User: The target is an Arm DNA-binding domain-containing protein from Alistipes. How can an antibody Fv cover a largely helical site where hydrophobic side chains lie among charges of both signs?

Target: MYSWKQDGISVKVVLDKRYLRNNGAYPIRIRVIYKRILKEFNTGIEATPLEWEKIKSSKAKAFLGIQQHIKERFEMIVQITERLSEKQEFSIAALKSLFYEVTCPSLKVDKGQ

Starting Fv: VH: EVQLQQSGAELVKPGASVKLSCTASGFKSTSYPIHWVKQRPEQGLEWIGRIEPKNKITKYDPKFQGKATITADTSSNTAYLQLSSLTSEDTAVYYCARGRPMDYWGQGTTLTVSS VL: DIVLTQSQKFMSTSVGDRVSVTCKASQNIGKLLAWYQQKPGQSPKALIYSTLLRHSGVPDRFTGSGSGTDFTLTISNVQSEDLAEYFCQQNFGGQATFGGGTKLEIK

A model of the two together, with the target as the first chain:
Amino acid sequence: MYSWKQDGISVKVVLDKRYLRNNGAYPIRIRVIYKRILKEFNTGIEATPLEWEKIKSSKAKAFLGIQQHIKERFEMIVQITERLSEKQEFSIAALKSLFYEVTCPSLKVDKGQ
Amino acid sequence: EVQLQQSGAELVKPGASVKLSCTASGFKSTSYPIHWVKQRPEQGLEWIGRIEPKNKITKYDPKFQGKATITADTSSNTAYLQLSSLTSEDTAVYYCARGRPMDYWGQGTTLTVSS
Amino acid sequence: DIVLTQSQKFMSTSVGDRVSVTCKASQNIGKLLAWYQQKPGQSPKALIYSTLLRHSGVPDRFTGSGSGTDFTLTISNVQSEDLAEYFCQQNFGGQATFGGGTKLEIK
Repeated sequence: MYSWKQDGISVKVVLDKRYLRNNGAYPIRIRVIYKRILKEFNTGIEATPLEWEKIKSSKAKAFLGIQQHIKERFEMIVQITERLSEKQEFSIAALKSLFYEVTCPSLKVDKGQ
Repeated sequence: EVQLQQSGAELVKPGASVKLSCTASGFKSTSYPIHWVKQRPEQGLEWIGRIEPKNKITKYDPKFQGKATITADTSSNTAYLQLSSLTSEDTAVYYCARGRPMDYWGQGTTLTVSS
Repeated sequence: DIVLTQSQKFMSTSVGDRVSVTCKASQNIGKLLAWYQQKPGQSPKALIYSTLLRHSGVPDRFTGSGSGTDFTLTISNVQSEDLAEYFCQQNFGGQATFGGGTKLEIK
């Protein structure tokens, strides 16, 4: 689906097959890798492998909202990553803090989960 | 220091073509998209398009399809905007900007199309 | 096409005041909205991205808010150097688009 790579930082949308749900679905997550540290950010979306293939390629209106949500989260992480990397301030912790500041405004400076 | 240096002002006749340049320094141009933005007097900013310099994939606003051509030369860290079939509507300041979102802007190039 | 509308073309304020510039998107763009400042005779300068994150060097009196279709740039404790035109910009739809701009005058 979406991927981005720069300055040793990798950002990719993945179907996380480590966490099978009761309905045969897996979480869709945004995987960030930097200096062998891995962090995955939840999209709040789950999909079976069949649904995942449709989410990646379908033009049907039923998938438009899901595709837009995934795109928004991916682009947000890339934007934050580029800004931090440009200032040589990138870390997984810094990315996590800013991402949750935007997406979970009730979470303050006490470091997001 | 990140800098985008644009070519100098142009005075051209209607019907001609022009090629504007934007030279990057302080960063590798292959790491960031380069955008072109038009600003006419007393008017807002209009996005023309962008180029990914590494793979040279371009995207344009439909209003500029056929009018504008964006290219890049990675060896010189330079992006170009070519405008064809110039009219008085093309008289404007043209900016280049880098990034996603645009974080650094060039100084602008004034293009005057005068009959 | 995603259209961004800044309904106020001109705004007047005084030093020390609080002013809000609005931007409305024609469709849901989540939080992928940026704000730019353009002072007279200068190139645009990046202020805010992802609705509320400030670029490096931007004073904390500039704050952004909103989600979906309705977005606001708020300038608290306005200073004389804030005389500028302010533009919103989105890049969600694969094409970047700008709002029409809001010129802020300082009395």

Advisor: It must balance packing against the needs of charged groups. Every structure and outcome here comes from computational prediction, not measurement. Numbering is sequential along each chain.

User: Is heavy-chain D to T at position 103, with light-chain L to G at 53, an upgrade or a downgrade?

Advisor: A large predicted downgrade, with no reliable placement. Originally, heavy-chain D103 forms a salt bridge with target R83, and light-chain L53 covers target I80, L98 and V102. Glycine probably exposes that hydrophobic patch, though neither replacement is isolated.

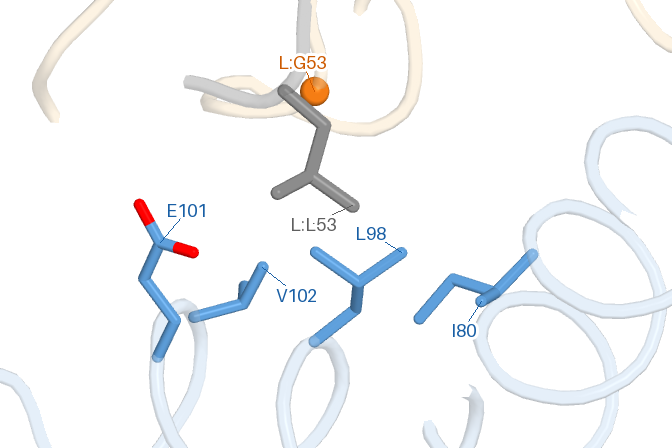
Light-chain L to G at 53 overlaid on the earlier pose, old side chain gray, new orange, and target I80, L98 and V102 blue. Each close-up shows one of several predicted models, with close polar atoms joined by dashes; the description keeps to bonds found in a majority of the models.

User: Would light-chain L to F at position 32 and Y to W at 49 hurt?

Advisor: Yes, they're predicted to hurt badly. Light-chain 32 still meets target E72, E75 and M76, and framework position 49 still meets target Q79, I80 and R83. But light-chain L53 loses target I80, suggesting the larger rings disturb neighboring packing.

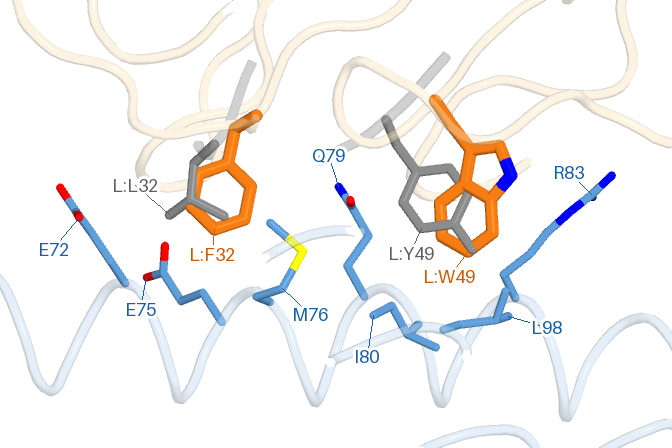
Light-chain L to F at 32 and Y to W at 49, with target M76, Q79 and R83.

User: Does light-chain K to Y at position 31 make a weaker or stronger partner?

Advisor: Weaker, the prediction says. This CDR-L1 residue gains packing against target M76 but loses its hydrogen bond to target V102's backbone. A rigid ring may fit less easily than flexible lysine.

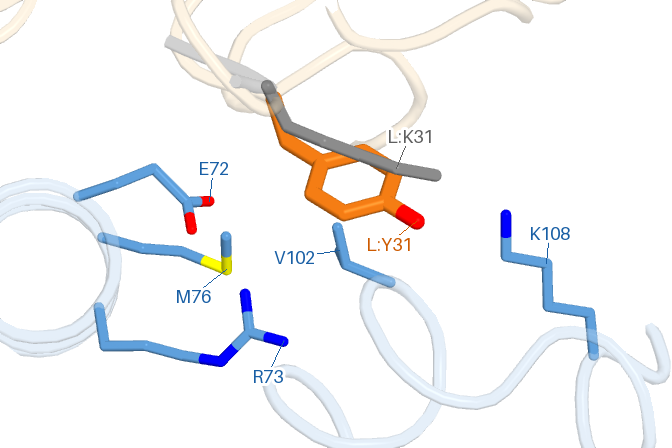
Light-chain K to Y at 31, with target M76 and V102.

User: How does light-chain F to L at position 92 look?

Advisor: Promising: predicted binding improves, making this the baseline for subsequent replacements. In CDR-L3, phenylalanine lies against target Q68 and E72, whereas leucine meets K71 and E72. The smaller side chain may fit the helix better.

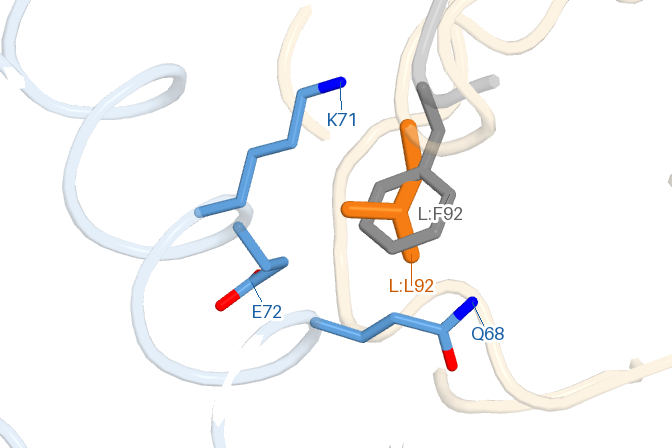
Light-chain F to L at 92, with target Q68, K71 and E72.

User: Upgrade or downgrade: light-chain G to W at position 30, S to D at 50 and S to Y at 56?

Advisor: A steep predicted downgrade, with uncertain placement. Light-chain G30 and S56 only graze the target, while S50 hydrogen-bonds to target Q79 and touches V102. Charge beside that hydrophobic residue may be costly, as may the added rings.

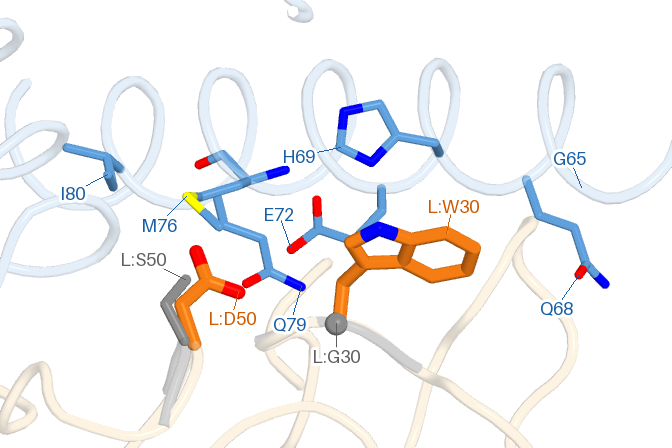
Light-chain G to W at 30 and S to D at 50, overlaid on the earlier pose beside target E72 and Q79.

User: Would heavy-chain K to Y at position 54 with light-chain S to E at 50 hurt?

Advisor: Yes, severely, in a different predicted pose. Heavy-chain 54, previously without steady contact, meets target Q79 and R83. Light-chain 50 leaves target Q79 and V102 for a salt bridge with R73. Its original surroundings may disfavor acids.

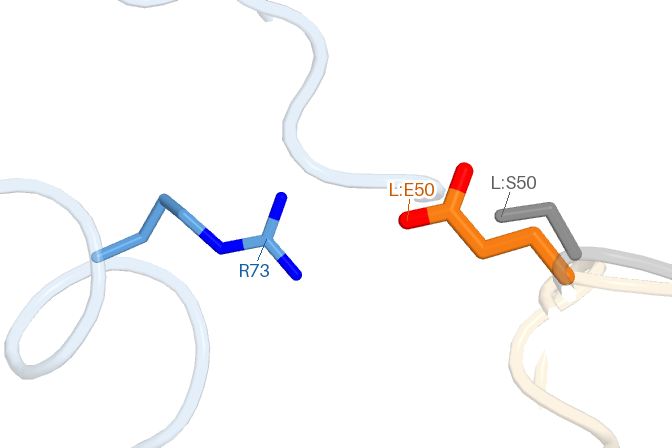
Light-chain S to E at 50 beside target R73, with the old binder overlaid on the new pose.

User: Weaker or stronger with heavy-chain S to N at position 31 and light-chain G to D at 94?

Advisor: Stronger, as modelled, and both join the baseline. Heavy-chain 31 keeps touching target Q6. Light-chain 94 goes from grazing target K71 to forming a salt bridge with it, a plausible but unisolated contribution.

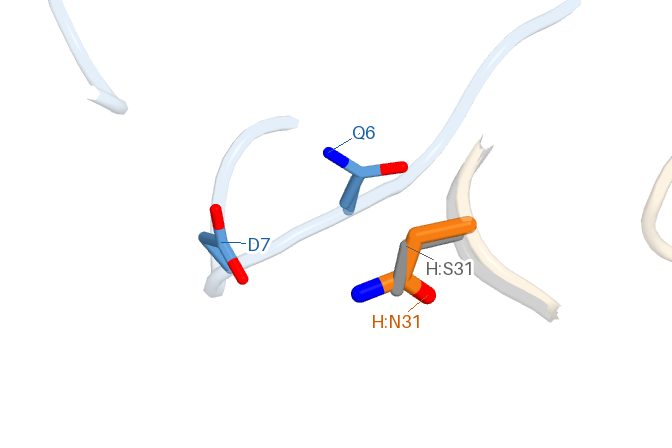
Heavy-chain S to N at 31, with target Q6 and D7.

User: How do light-chain G to K at position 30, Y to W at 49 and S to I at 56 look?

Advisor: Very poor: predicted binding deteriorates, and placement is unreliable. Of these positions, only Y49 makes substantial baseline contact, with target Q79, I80 and R83. Tryptophan again accompanies a loss, suggesting limited room.

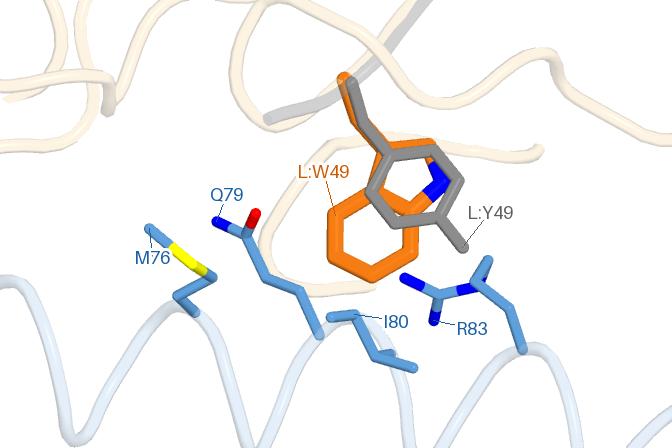
Light-chain Y to W at 49, overlaid on the earlier pose beside target Q79, I80 and R83.

User: Is light-chain K to Y at position 31 an upgrade or a downgrade on this baseline?

Advisor: A large predicted downgrade. Lysine lies along target M76 and V102, hydrogen-bonding to the latter's backbone. The candidate cannot be placed confidently, so its contacts offer no explanation.

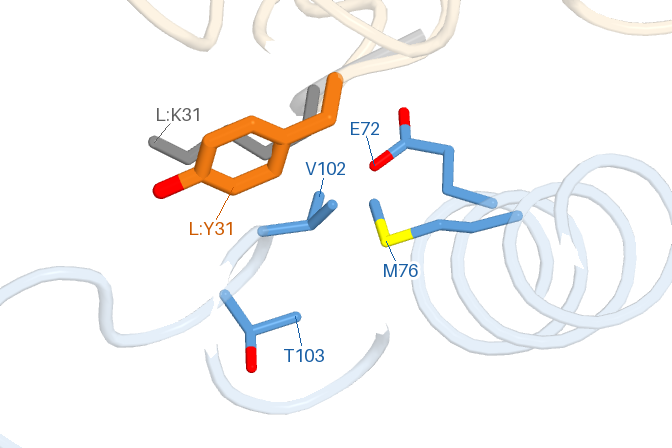
Light-chain K to Y at 31, with target E72, M76 and V102.

User: Would that same replacement hurt alongside light-chain L to V at position 52?

Advisor: Yes, it's predicted to hurt. Tyrosine adds contact with target T103 but loses the hydrogen bond to V102, while the shorter valine keeps target V102 and loses E101. Extra aromatic packing apparently doesn't compensate.

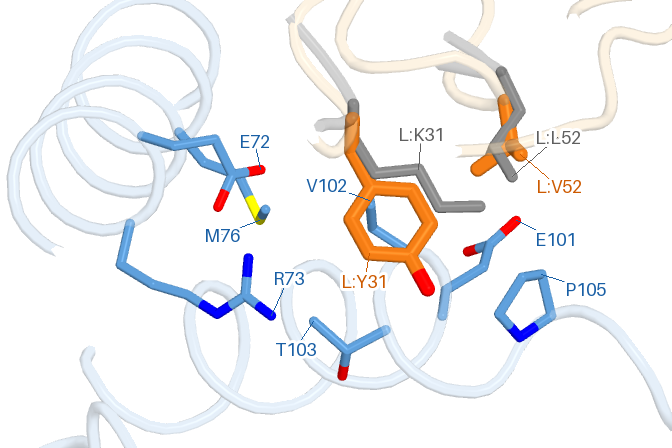
Light-chain K to Y at 31 and L to V at 52, with target E101, V102 and T103.

User: Weaker or stronger with heavy-chain P to A at position 101 and D to G at 103, plus light-chain N to S at 91?

Advisor: Stronger, by prediction, and all three enter the baseline. In CDR-H3, alanine keeps target Q79 and adds R83. Glycine gives up the salt bridge to target R83 but removes an acid near E86. Light-chain S91 hydrogen-bonds to target Q79, which the baseline's asparagine only brushes. Reduced crowding and repulsion may both help.

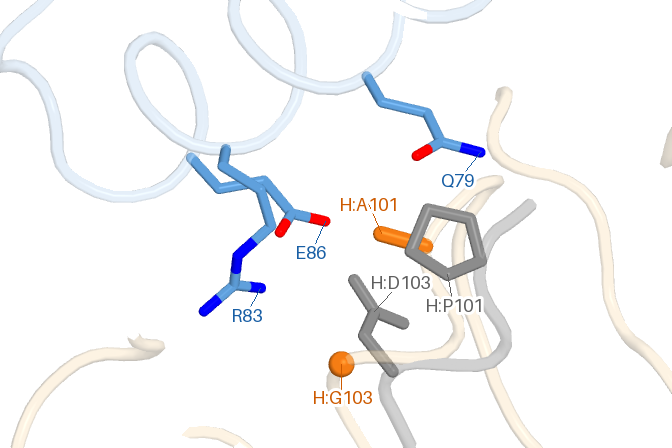
Heavy-chain P to A at 101 and D to G at 103, with target Q79, R83 and E86.

User: How does heavy-chain Y to H at position 104 look, with light-chain Y to N at 49 and D to E at 94?

Advisor: Unremarkable: predicted binding is similar, so the baseline stays. Histidine trades packing for a hydrogen bond to target E86, asparagine trades broader packing for one to target R83, and glutamate preserves the salt bridge with target K71. These exchanges may balance.

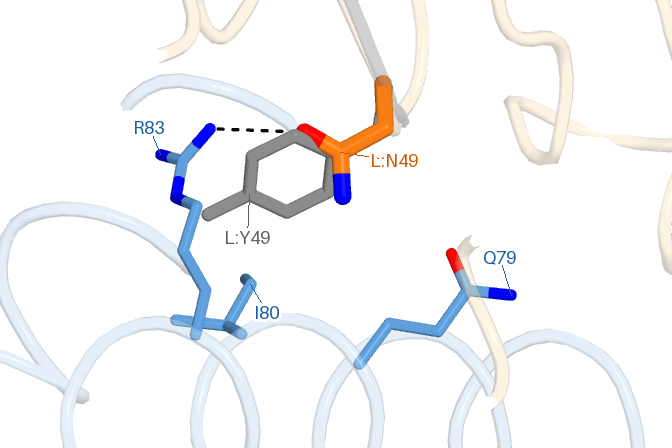
Light-chain Y to N at 49, with target Q79, I80 and R83.

User: Upgrade or downgrade: heavy-chain R to G at position 100, with light-chain S to P at 56 and L to R at 92?

Advisor: A major predicted downgrade, without dependable placement. Glycine removes a side chain that touches target W4, V78 and E82 and pairs with E75. Proline lacks serine's hydroxyl for target K87, and the new arginine might repel target K71. Any could contribute.

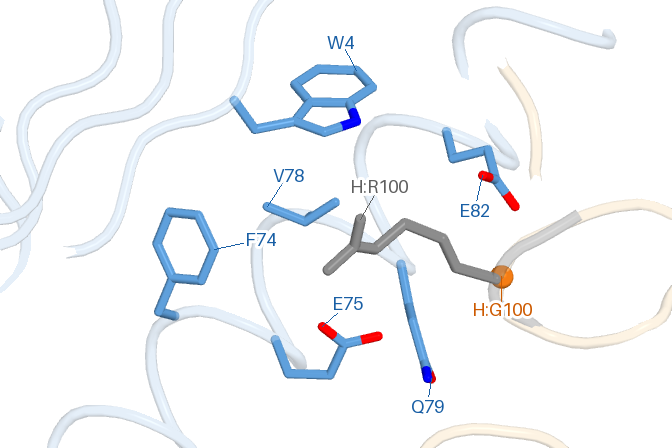
Heavy-chain R to G at 100, overlaid on the earlier pose beside target W4, E75 and V78.

User: Would heavy-chain K to T at position 28 with light-chain H to F at 55 hurt?

Advisor: No real effect is expected, and neither is kept. Heavy-chain 28 still skims target Q88. Phenylalanine retains histidine's packing against target R83 without its hydrogen bond, suggesting that bond is dispensable.

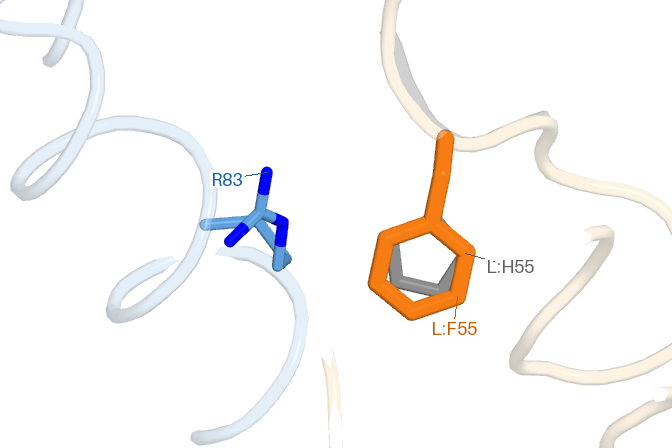
Light-chain H to F at 55, with target R83.

User: Weaker or stronger with heavy-chain S to D at position 29 and R to L at 100, plus light-chain S to I at 56?

Advisor: Much weaker, as predicted, with placement unresolved. The baseline serines hydrogen-bond to target Q6 and K87, respectively. Leucine cannot reproduce arginine's salt bridge with target E75, so hydrophobicity alone may be insufficient, though the other replacements could matter.

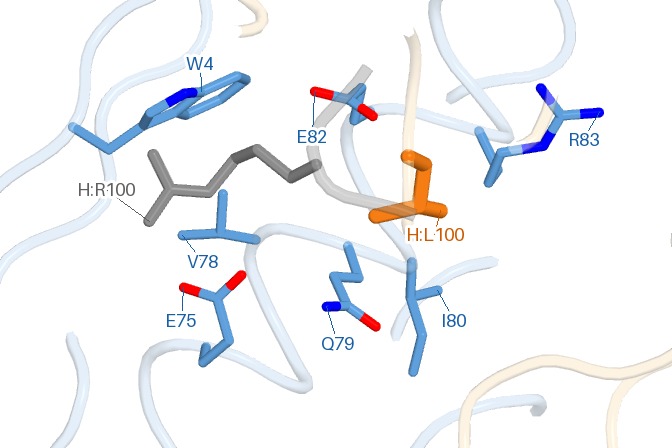
Heavy-chain R to L at 100, overlaid on the earlier pose beside target W4, E75 and E82.

User: How does heavy-chain A to G at position 101 look with light-chain S to F at 56?

Advisor: Unremarkable: predicted binding holds, as does the baseline. Glycine exchanges packing for backbone hydrogen bonds to target E82 and R83. Phenylalanine exchanges a hydrogen bond to target K87 for packing against R83, L84 and K87, perhaps an even trade.

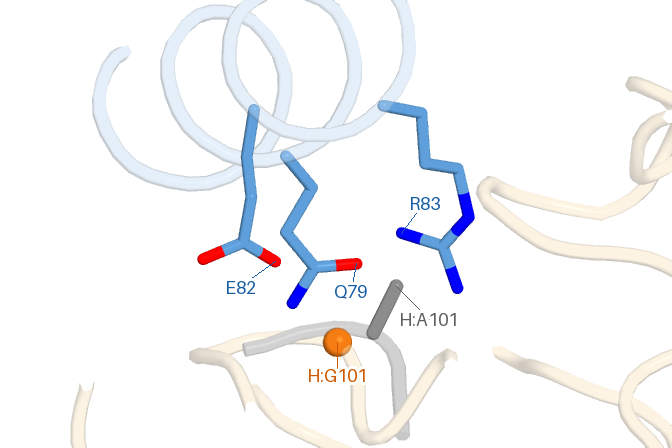
Heavy-chain A to G at 101, with target Q79, E82 and R83.

User: Upgrade or downgrade: heavy-chain Y to A at position 104 with light-chain K to A at 31?

Advisor: Neither; a predicted sideways move, not carried forward. Heavy-chain 104 loses target E86, and light-chain 31 keeps only its backbone hydrogen bond to target E72. Tyrosine's earlier penalty at 31 may therefore reflect bulk more than lost lysine contacts.

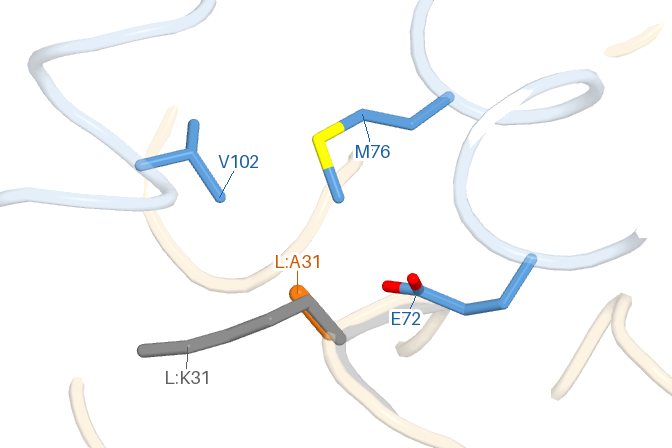
Light-chain K to A at 31, with target E72, M76 and V102.

User: Which candidate is best overall?

Advisor: The one combining heavy-chain N31, A101 and G103 with light-chain S91, L92 and D94. It is confidently placed and predicted to bind far better than the start.

Final Fv: VH: EVQLQQSGAELVKPGASVKLSCTASGFKSTNYPIHWVKQRPEQGLEWIGRIEPKNKITKYDPKFQGKATITADTSSNTAYLQLSSLTSEDTAVYYCARGRAMGYWGQGTTLTVSS VL: DIVLTQSQKFMSTSVGDRVSVTCKASQNIGKLLAWYQQKPGQSPKALIYSTLLRHSGVPDRFTGSGSGTDFTLTISNVQSEDLAEYFCQQSLGDQATFGGGTKLEIK

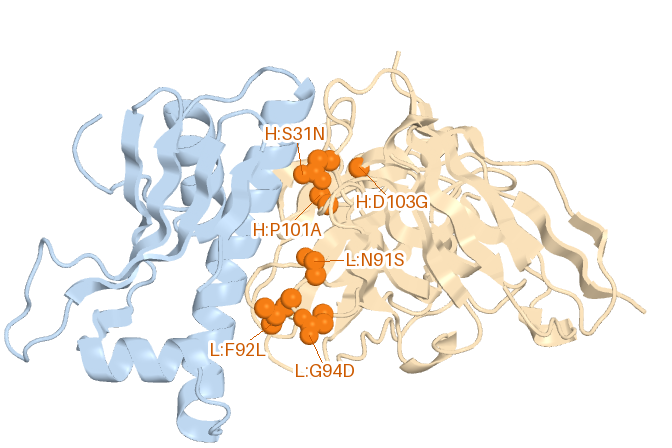
The final complex, target pale blue and binder pale orange, with side chains differing from the start as orange spheres.

User: What does this target want from a binder?

Advisor: The predictions favor complementary charges: heavy-chain R100 and R98 for target E75 and E86, and an acid at light-chain 94 for target K71. They favor light-chain leucines at 32 and 92 along the target's E72 helix, and at 52 and 53 around target V102. Near target Q79 and R83, they favor small residues at heavy-chain 101 and 103 and light-chain 91.

They disfavor tyrosine at light-chain 31. Judging only from combined replacements, they also argue against tryptophan at light-chain 49, acids at light-chain 50, and removing light-chain L53 or heavy-chain R100.